A nanobody against a gamma-butyrobetaine hydroxylase-like domain

Our target is a gamma-butyrobetaine hydroxylase-like N-terminal domain-containing protein, and our binder is a 124-residue nanobody. Every structure and outcome here is a computed prediction, and none comes from an experiment.

Target: MLSNDLASAGVSAMPSPPKLRQLERRETDMVLRWKDDSEHTLTYVEMRYWCPCANCKPRREVASRAKALRDEIDRLRNEKPKAENVGGYGIRFTFNSGCNSGIWSTDRLHAIATGSPEPDSL

Starting design: DVQLVESGGGLVHPGGSLRLSCAASGRSISRYVVGWFRQAPGKDREFVAAITYLFGNTYYADSVQGRFTISRDNDKNSVYLQMNSLKPEDTAVYYCAARRGSGISIYPEYYDYWGRGTQVTVSS

The two are predicted to dock like this:
């Protein structure tokens, strides 16, 4: 490329995550519908793996611990979590068979659905 | 980057079966949701099936539920689509696609890597 454009050093701007329009909770997964009209489906076991709480986050940071966490979640019967709004800025999901102390921002849900919410630990 | 190559397409009579393979190279697909899409002549590319990487959960379009089965084999860096009870309306080019993220999407624009496709024709 032989561009003399002063903007040639720029990279594409990362768009802000869209705002959540609707969260439809089904028996084994939930559908996230965003204000940009995109939609994604997350199973509850995948959500459980990405719980943001202080107990779960360190377990994902080492490959062997992450595998153990996945094996534990896979062995447990996952149920539809209870959900409650927390101060207008997050959602608490309570898993009967797992951690119930995580508060989930909608930005985190979007990151889980579309990429990685954390540095690559797998 | 991950490169995807589909194979296994062909001509089959109605009621028959085909198995599509999606072989990945360049990177392991162990961190990617993989989906199958199809495009019939004159139509938009439509979602067929997807499989997640963390727990292998599968999703299907209503039109193929119960007839198609998606599976993955991370050791072979491959994903498969078993297609049974094929109908003329299944005729299309089938594409394998990969995306990062733990969730699936039925929308092609959320998949980052695509194969070139394999033709499936269901005809008498």
């Amino acid at each position: 490329m032989l561009s003399n454009d002063l903007a040639s050093a720029g990279v594409s701007a990362m768009p802000s995550p869209p705002k959540l329009r609707q969260l439809e909770r089904r028996e084994t997964d939930m559908v996230l519908r965003w204000k940009d009209d995109s939609e994604h489906t997350l199973t509850y076991v995948e959500m459980r793996y990405w719980c943001p709480c202080a107990n779960c986050k360190p377990r994902r940071e080492v490959a062997s611990r992450a595998k153990a966490l996945r094996d534990e979640i896979d062995r447990l019967r996952n149920e539809k979590p209870k959900a409650e709004n927390v101060g207008g800025y997050g959602i608490r999901f309570t898993f009967n068979s797992g951690c119930n102390s995580g508060i989930w921002s909608t930005d985190r849900l979007h990151a889980i659905a579309t990429g990685s919410p954390e540095p690559d630990s797998l | 980057d991950v490169q995807l190559v589909e194979s296994g397409g062909g001509l089959v009579h109605p009621g028959g079966s085909l198995r599509l393979s999606c072989a990945a190279s360049g990177r392991s697909i162990s961190r990617y949701v993989v989906g199958w899409f199809r495009q019939a002549p004159g139509k938009d590319r439509e979602f067929v099936a997807a499989i997640t990487y963390l727990f292998g959960n599968t999703y299907y379009a209503d039109s193929v539920q119960g007839r198609f089965t998606i599976s993955r084999d991370n050791d072979k860096n491959s994903v498969y689509l078993q297609m049974n009870s094929l109908k003329p309306e299944d005729t299309a080019v089938y594409y394998c696609a990969a995306r990062r993220g733990s969730g699936i999407s039925i929308y092609p624009e959320y998949y980052d890597y695509w194969g070139r496709g394999t033709q499936v024709t269901v005809s008498s």

Numbering runs sequentially along each chain, without an antibody scheme. The nanobody's CDR2 lies against the target helix carrying Glu46, Tyr49 and Trp50. CDR3 reaches the target's Thr41 strand and its helical Ile112 and Ala113, while Arg31 of CDR1 pairs with target Asp120. Each step mutates the reference, our best design so far, which changes only when a variant beats it.

1. We begin with I104A in CDR3, where Ile104 makes a backbone hydrogen bond with target Thr41. Predicted binding is reduced. Alanine only grazes Thr41, and binder Tyr59 loses contact with target Thr43. The branched side chain probably helps hold the backbone against this strand.

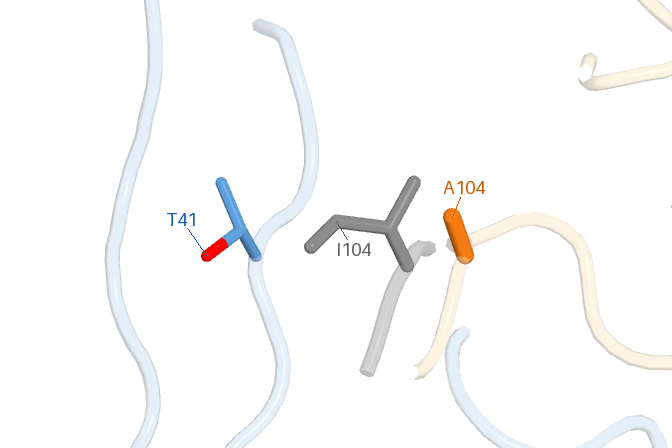
I104A beside target Thr41, with the old side chain gray, the new one orange and target residues blue. Only one of the repeated predictions is pictured each time, with dashes for its possible hydrogen bonds; some don't hold up in repeat predictions, and the text doesn't count them.

2. Next comes S102W. CDR3's Ser102 hydrogen-bonds to target Trp50 and, through its backbone, to Ile112, which it also rests against. Predicted affinity is much lower. Tryptophan reaches target Leu42, Glu46, Met47, Trp50, Trp104 and Ile112, but both hydrogen bonds go and the pose shifts. The ring seems to fit only by displacing the binder.

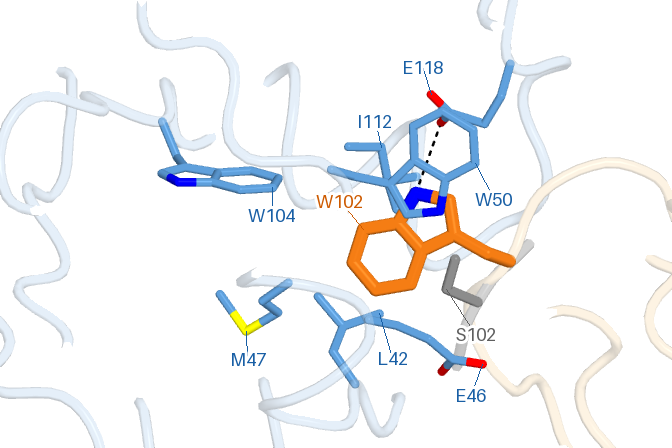
S102W among target Leu42, Glu46, Met47, Trp50, Trp104 and Ile112.

3. Y110D replaces a CDR3 tyrosine that leans on target Ser38. Predicted binding is improved, and this becomes the reference. Aspartate only brushes target Glu39 and His40, so its contacts do not explain the gain. A small polar residue may simply sit more easily at this edge.

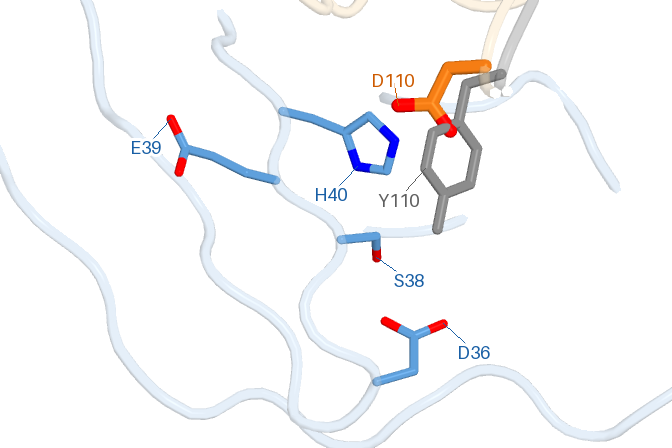
Y110D near target Ser38, Glu39 and His40.

4. Now we pair R31K with S105L. In the current reference, Arg31 forms a salt bridge with target Glu118, and CDR3's Ser105 skims Glu39 and His40. The pair is computed to be strongly unfavorable. Lys31 finds no stable partner, while Leu105 presses against His40. Leucine may crowd a polar surface, but we cannot separate the two effects.

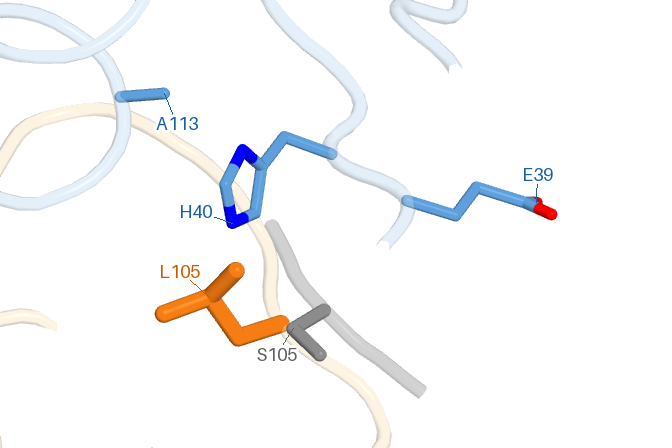
S105L beside target Glu39 and His40.

5. R31E reverses the charge of the arginine paired with target Glu118. Predicted binding is essentially unchanged, and we keep the reference. Glutamate makes no lasting contact, so the salt bridge appears dispensable. That casts suspicion on Leu105 in step 4, without proving it responsible.

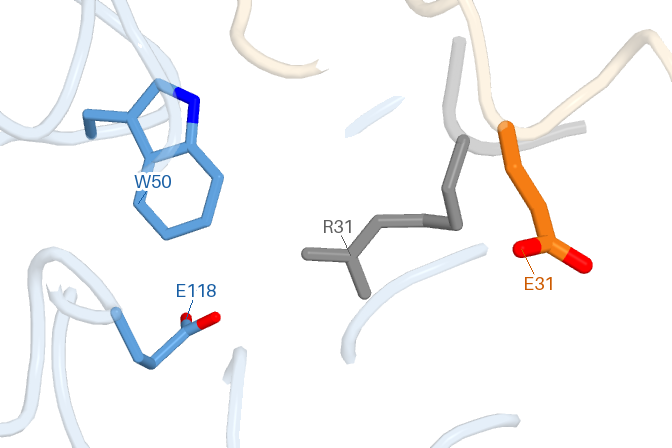
R31E with target Trp50 and Glu118.

6. Here we combine T52S and S102A. CDR2's Thr52 hydrogen-bonds to target Glu46 and nestles against it. Ser102 touches Glu46 and Ile112 and has its bonds to Trp50 and Ile112. Together the mutations are predicted to impair binding. Ser52 keeps its hydrogen bond but loses the close fit, while Ala102 holds Ile112 and gives up Glu46 and Trp50. Either the missing methyl or the missing hydroxyl could matter.

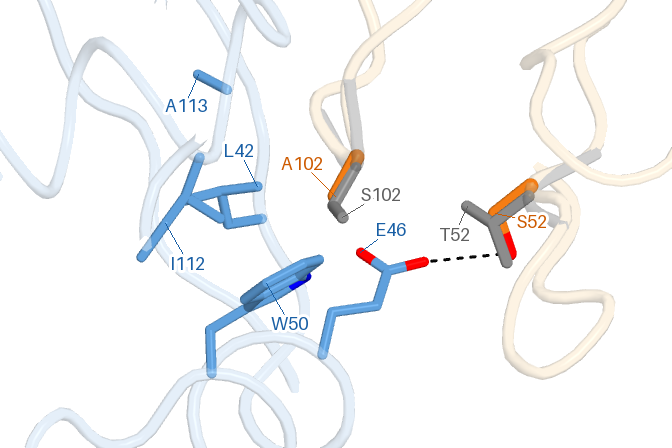
T52S and S102A around target Glu46, Trp50 and Ile112.

7. We take S102A again, this time with N57S, which shortens a CDR2 asparagine that contacts and hydrogen-bonds to target Thr43. Predicted affinity is about the same, and the reference stays. Ser57 makes only glancing contacts. Ala102 retains Glu46 and Ile112, including the backbone bond, though both it and binder Leu54 lose Trp50. The Ser102 hydroxyl looks expendable here, hinting that Thr52's methyl mattered in step 6.

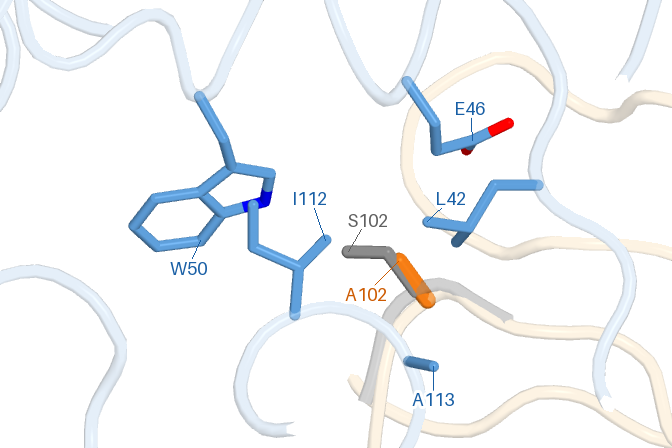
S102A near target Glu46, Trp50 and Ile112.

8. G103N adds a side chain to the CDR3 glycine whose backbone bonds with target Ala113. Predicted binding is sharply reduced. The variant has no reliable placement, so we cannot read new contacts. Glycine probably allows a close approach or a backbone shape that asparagine cannot manage.

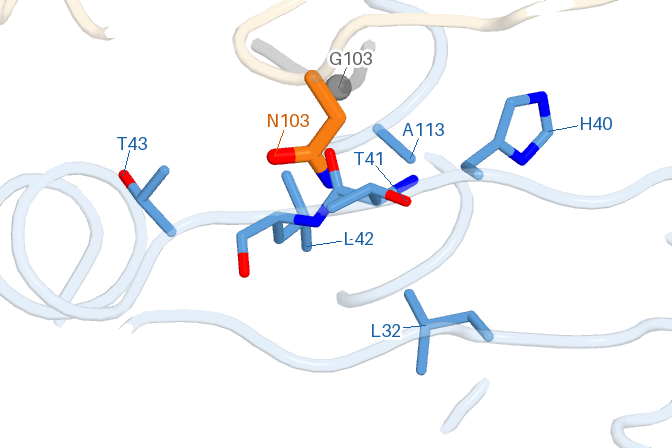
G103N laid onto the reference pose, near target His40, Thr41, Leu42 and Ala113.

9. L54G and R99S come together. CDR2's Leu54 lies against target Glu46, Tyr49 and Trp50, and CDR3's Arg99 hydrogen-bonds to the backbone of Ala113. The combination is computed to be highly unfavorable. No convincing complex emerges. Both side chains that made those contacts are gone, and either loss might be responsible.

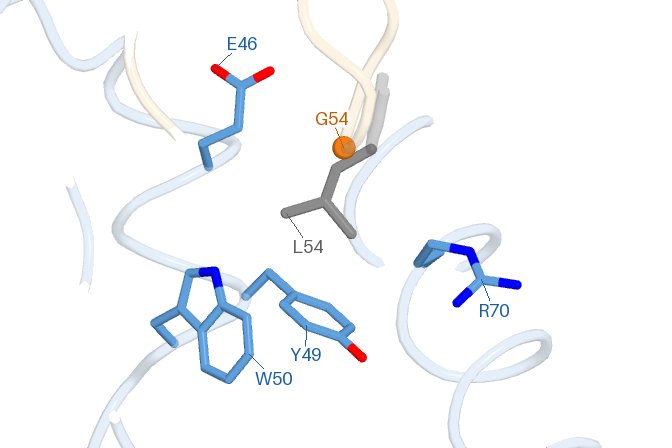
L54G laid onto the reference pose, facing target Glu46, Tyr49 and Trp50.

10. Now we take R99S alone, replacing the arginine that reaches target Ala113. Predicted affinity is far lower. Again the binder's position is uncertain, and serine is presumably too short to supply the bond. This mutation could account for step 9 by itself, leaving Leu54's importance open.

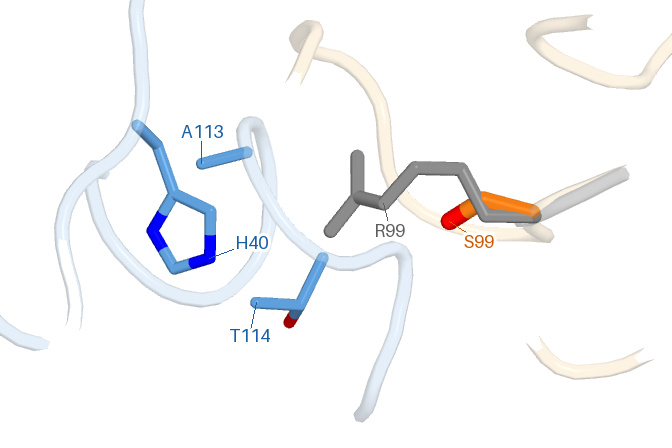
R99S laid onto the reference pose, near target His40, Ala113 and Thr114.

11. S102P puts a ring where serine bonds with target Trp50 and the Ile112 backbone. It is predicted to impair binding severely. No dependable pose results. Proline lacks an amide hydrogen and restricts the backbone, and either feature could disrupt this loop's hydrogen bonding.

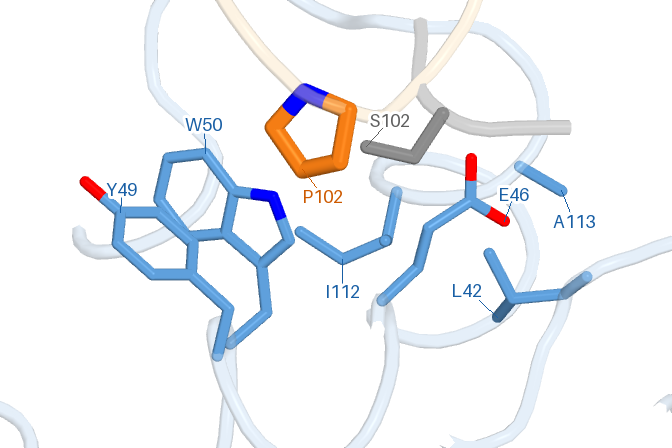
S102P with target Glu46, Trp50, Ile112 and Ala113.

12. With F55D we return to CDR2, where Phe55 sits among target Val45, Glu46, Tyr49, Arg70, Ile73 and Asp74. Predicted binding is greatly reduced. The variant cannot be placed with confidence. The likely cost is twofold: a broad hydrophobic contact disappears, and a negative charge arrives near Glu46 and Asp74.

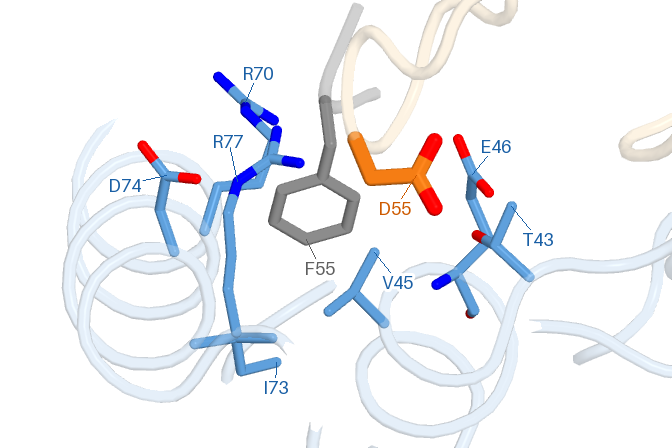
F55D laid onto the reference pose, among target Val45, Glu46, Arg70, Ile73 and Asp74.

13. R100P and G103T both alter CDR3. Arg100 now only skirts target Ala113, Thr114 and Gly115, while Gly103 has its backbone bond to Ala113. Predicted affinity is much lower. We get no trustworthy arrangement. Threonine may be too bulky, echoing step 8, though proline could also distort the loop.

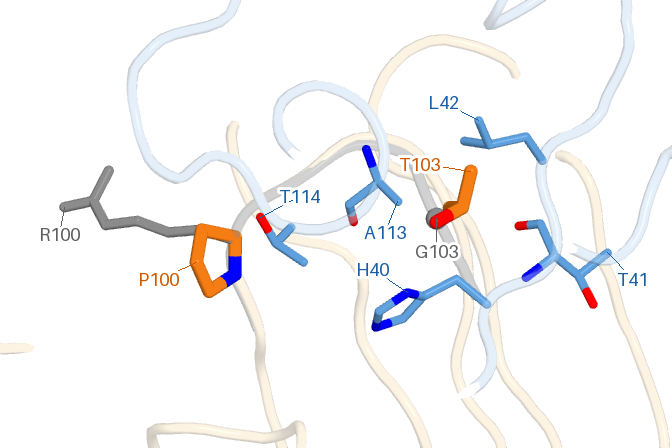
R100P and G103T laid onto the reference pose, near target Thr41, Ala113 and Thr114.

14. Y53K and N57T both alter CDR2. Tyr53 grazes target Trp50, and Asn57 touches and hydrogen-bonds to Thr43. The pair is computed to be favorable and becomes the reference. Lys53 lightly meets target Glu46, and Thr57 rests on Thr43 without the hydrogen bond. The binder's Leu54 and Phe55 gain backbone bonds to Glu46, and its Gly101 gains one to Thr114, while Leu54 and Ser102 release Trp50. The loops seem to settle more snugly, perhaps helped by lysine's positive charge, but neither mutation can claim the credit alone.

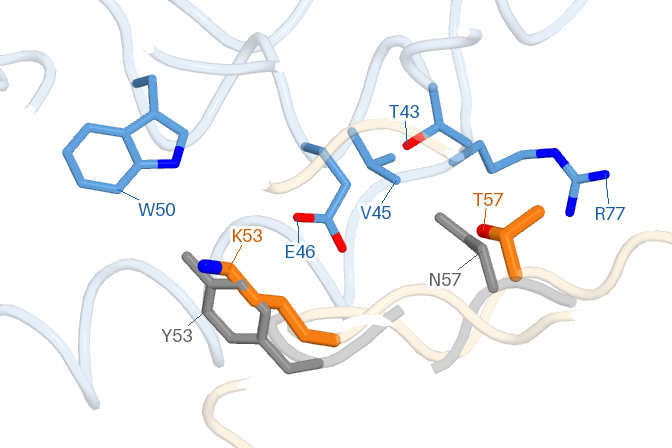
Y53K and N57T near target Thr43, Glu46 and Trp50.

15. We revisit S102P on this reference, where Ser102 makes backbone bonds with both target Ile112 and Ala113. Predicted binding is strongly reduced. Proline touches Glu46 and Ile112, but both bonds vanish, as does the one from binder Gly101 to target Thr114. Surface contact apparently cannot replace this backbone pairing.

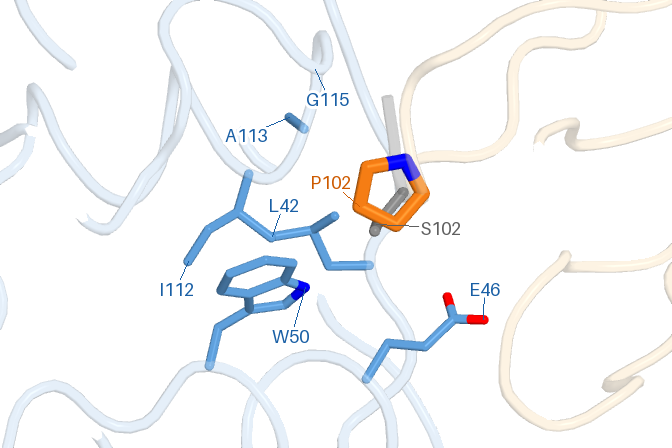
S102P beside target Glu46, Ile112 and Ala113.

16. S105R and D110N replace two CDR3 residues that each brush target Glu39 and His40. They are predicted to impair binding markedly. Arg105 lies against both, hydrogen-bonding to His40 and the Glu39 backbone, and binder Leu54 regains target Trp50. Asn110 has no persistent contact. The added contacts do not explain the loss, which may reflect bulk at 105, as suspected in step 4, or the missing charge at 110.

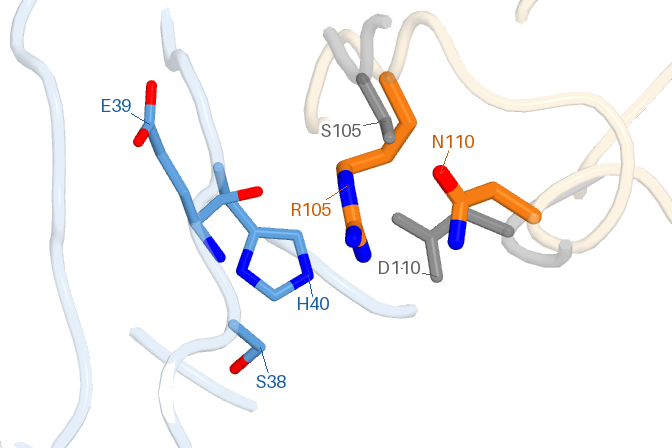
S105R and D110N near target Ser38, Glu39 and His40.

Our best design is the one from step 14, carrying Y53K, N57T and Y110D. Its interface is confidently modelled, and its predicted binding is far better than at the start.

Final design: DVQLVESGGGLVHPGGSLRLSCAASGRSISRYVVGWFRQAPGKDREFVAAITKLFGTTYYADSVQGRFTISRDNDKNSVYLQMNSLKPEDTAVYYCAARRGSGISIYPEDYDYWGRGTQVTVSS

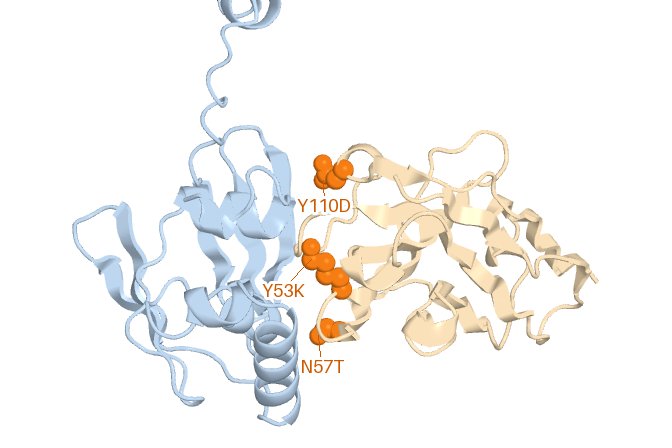
The final complex, with the target pale blue, the binder pale orange and the changed side chains as orange spheres.

So what does this target want? In CDR2, the predictions favor a large hydrophobic residue, Phe55, between the target's Glu46 and Ile73 helices. Target Glu46 takes hydrogen bonds from binder Thr52 and the backbones of Leu54 and Phe55. The binder's Lys53 and Thr57 are favored as a pair, and its Tyr59 rests on target Asp29, Thr41 and Thr43.

In CDR3, they favor backbone pairing with target Ile112, Ala113 and Thr114. That calls for a long donor in Arg99, a small residue at 102 and glycine at 103, with branched Ile104 at the target's Thr41 strand. Aspartate is preferred to tyrosine at 110, and the Arg31 salt bridge appears optional.

The predictions argue against tryptophan or proline at 102, added bulk at 103, aspartate at 55, trimming Arg99 or Ile104 and, less certainly, enlarging Ser105. Extra contacts are not enough here, and preserving the backbone hydrogen bonds appears to matter more.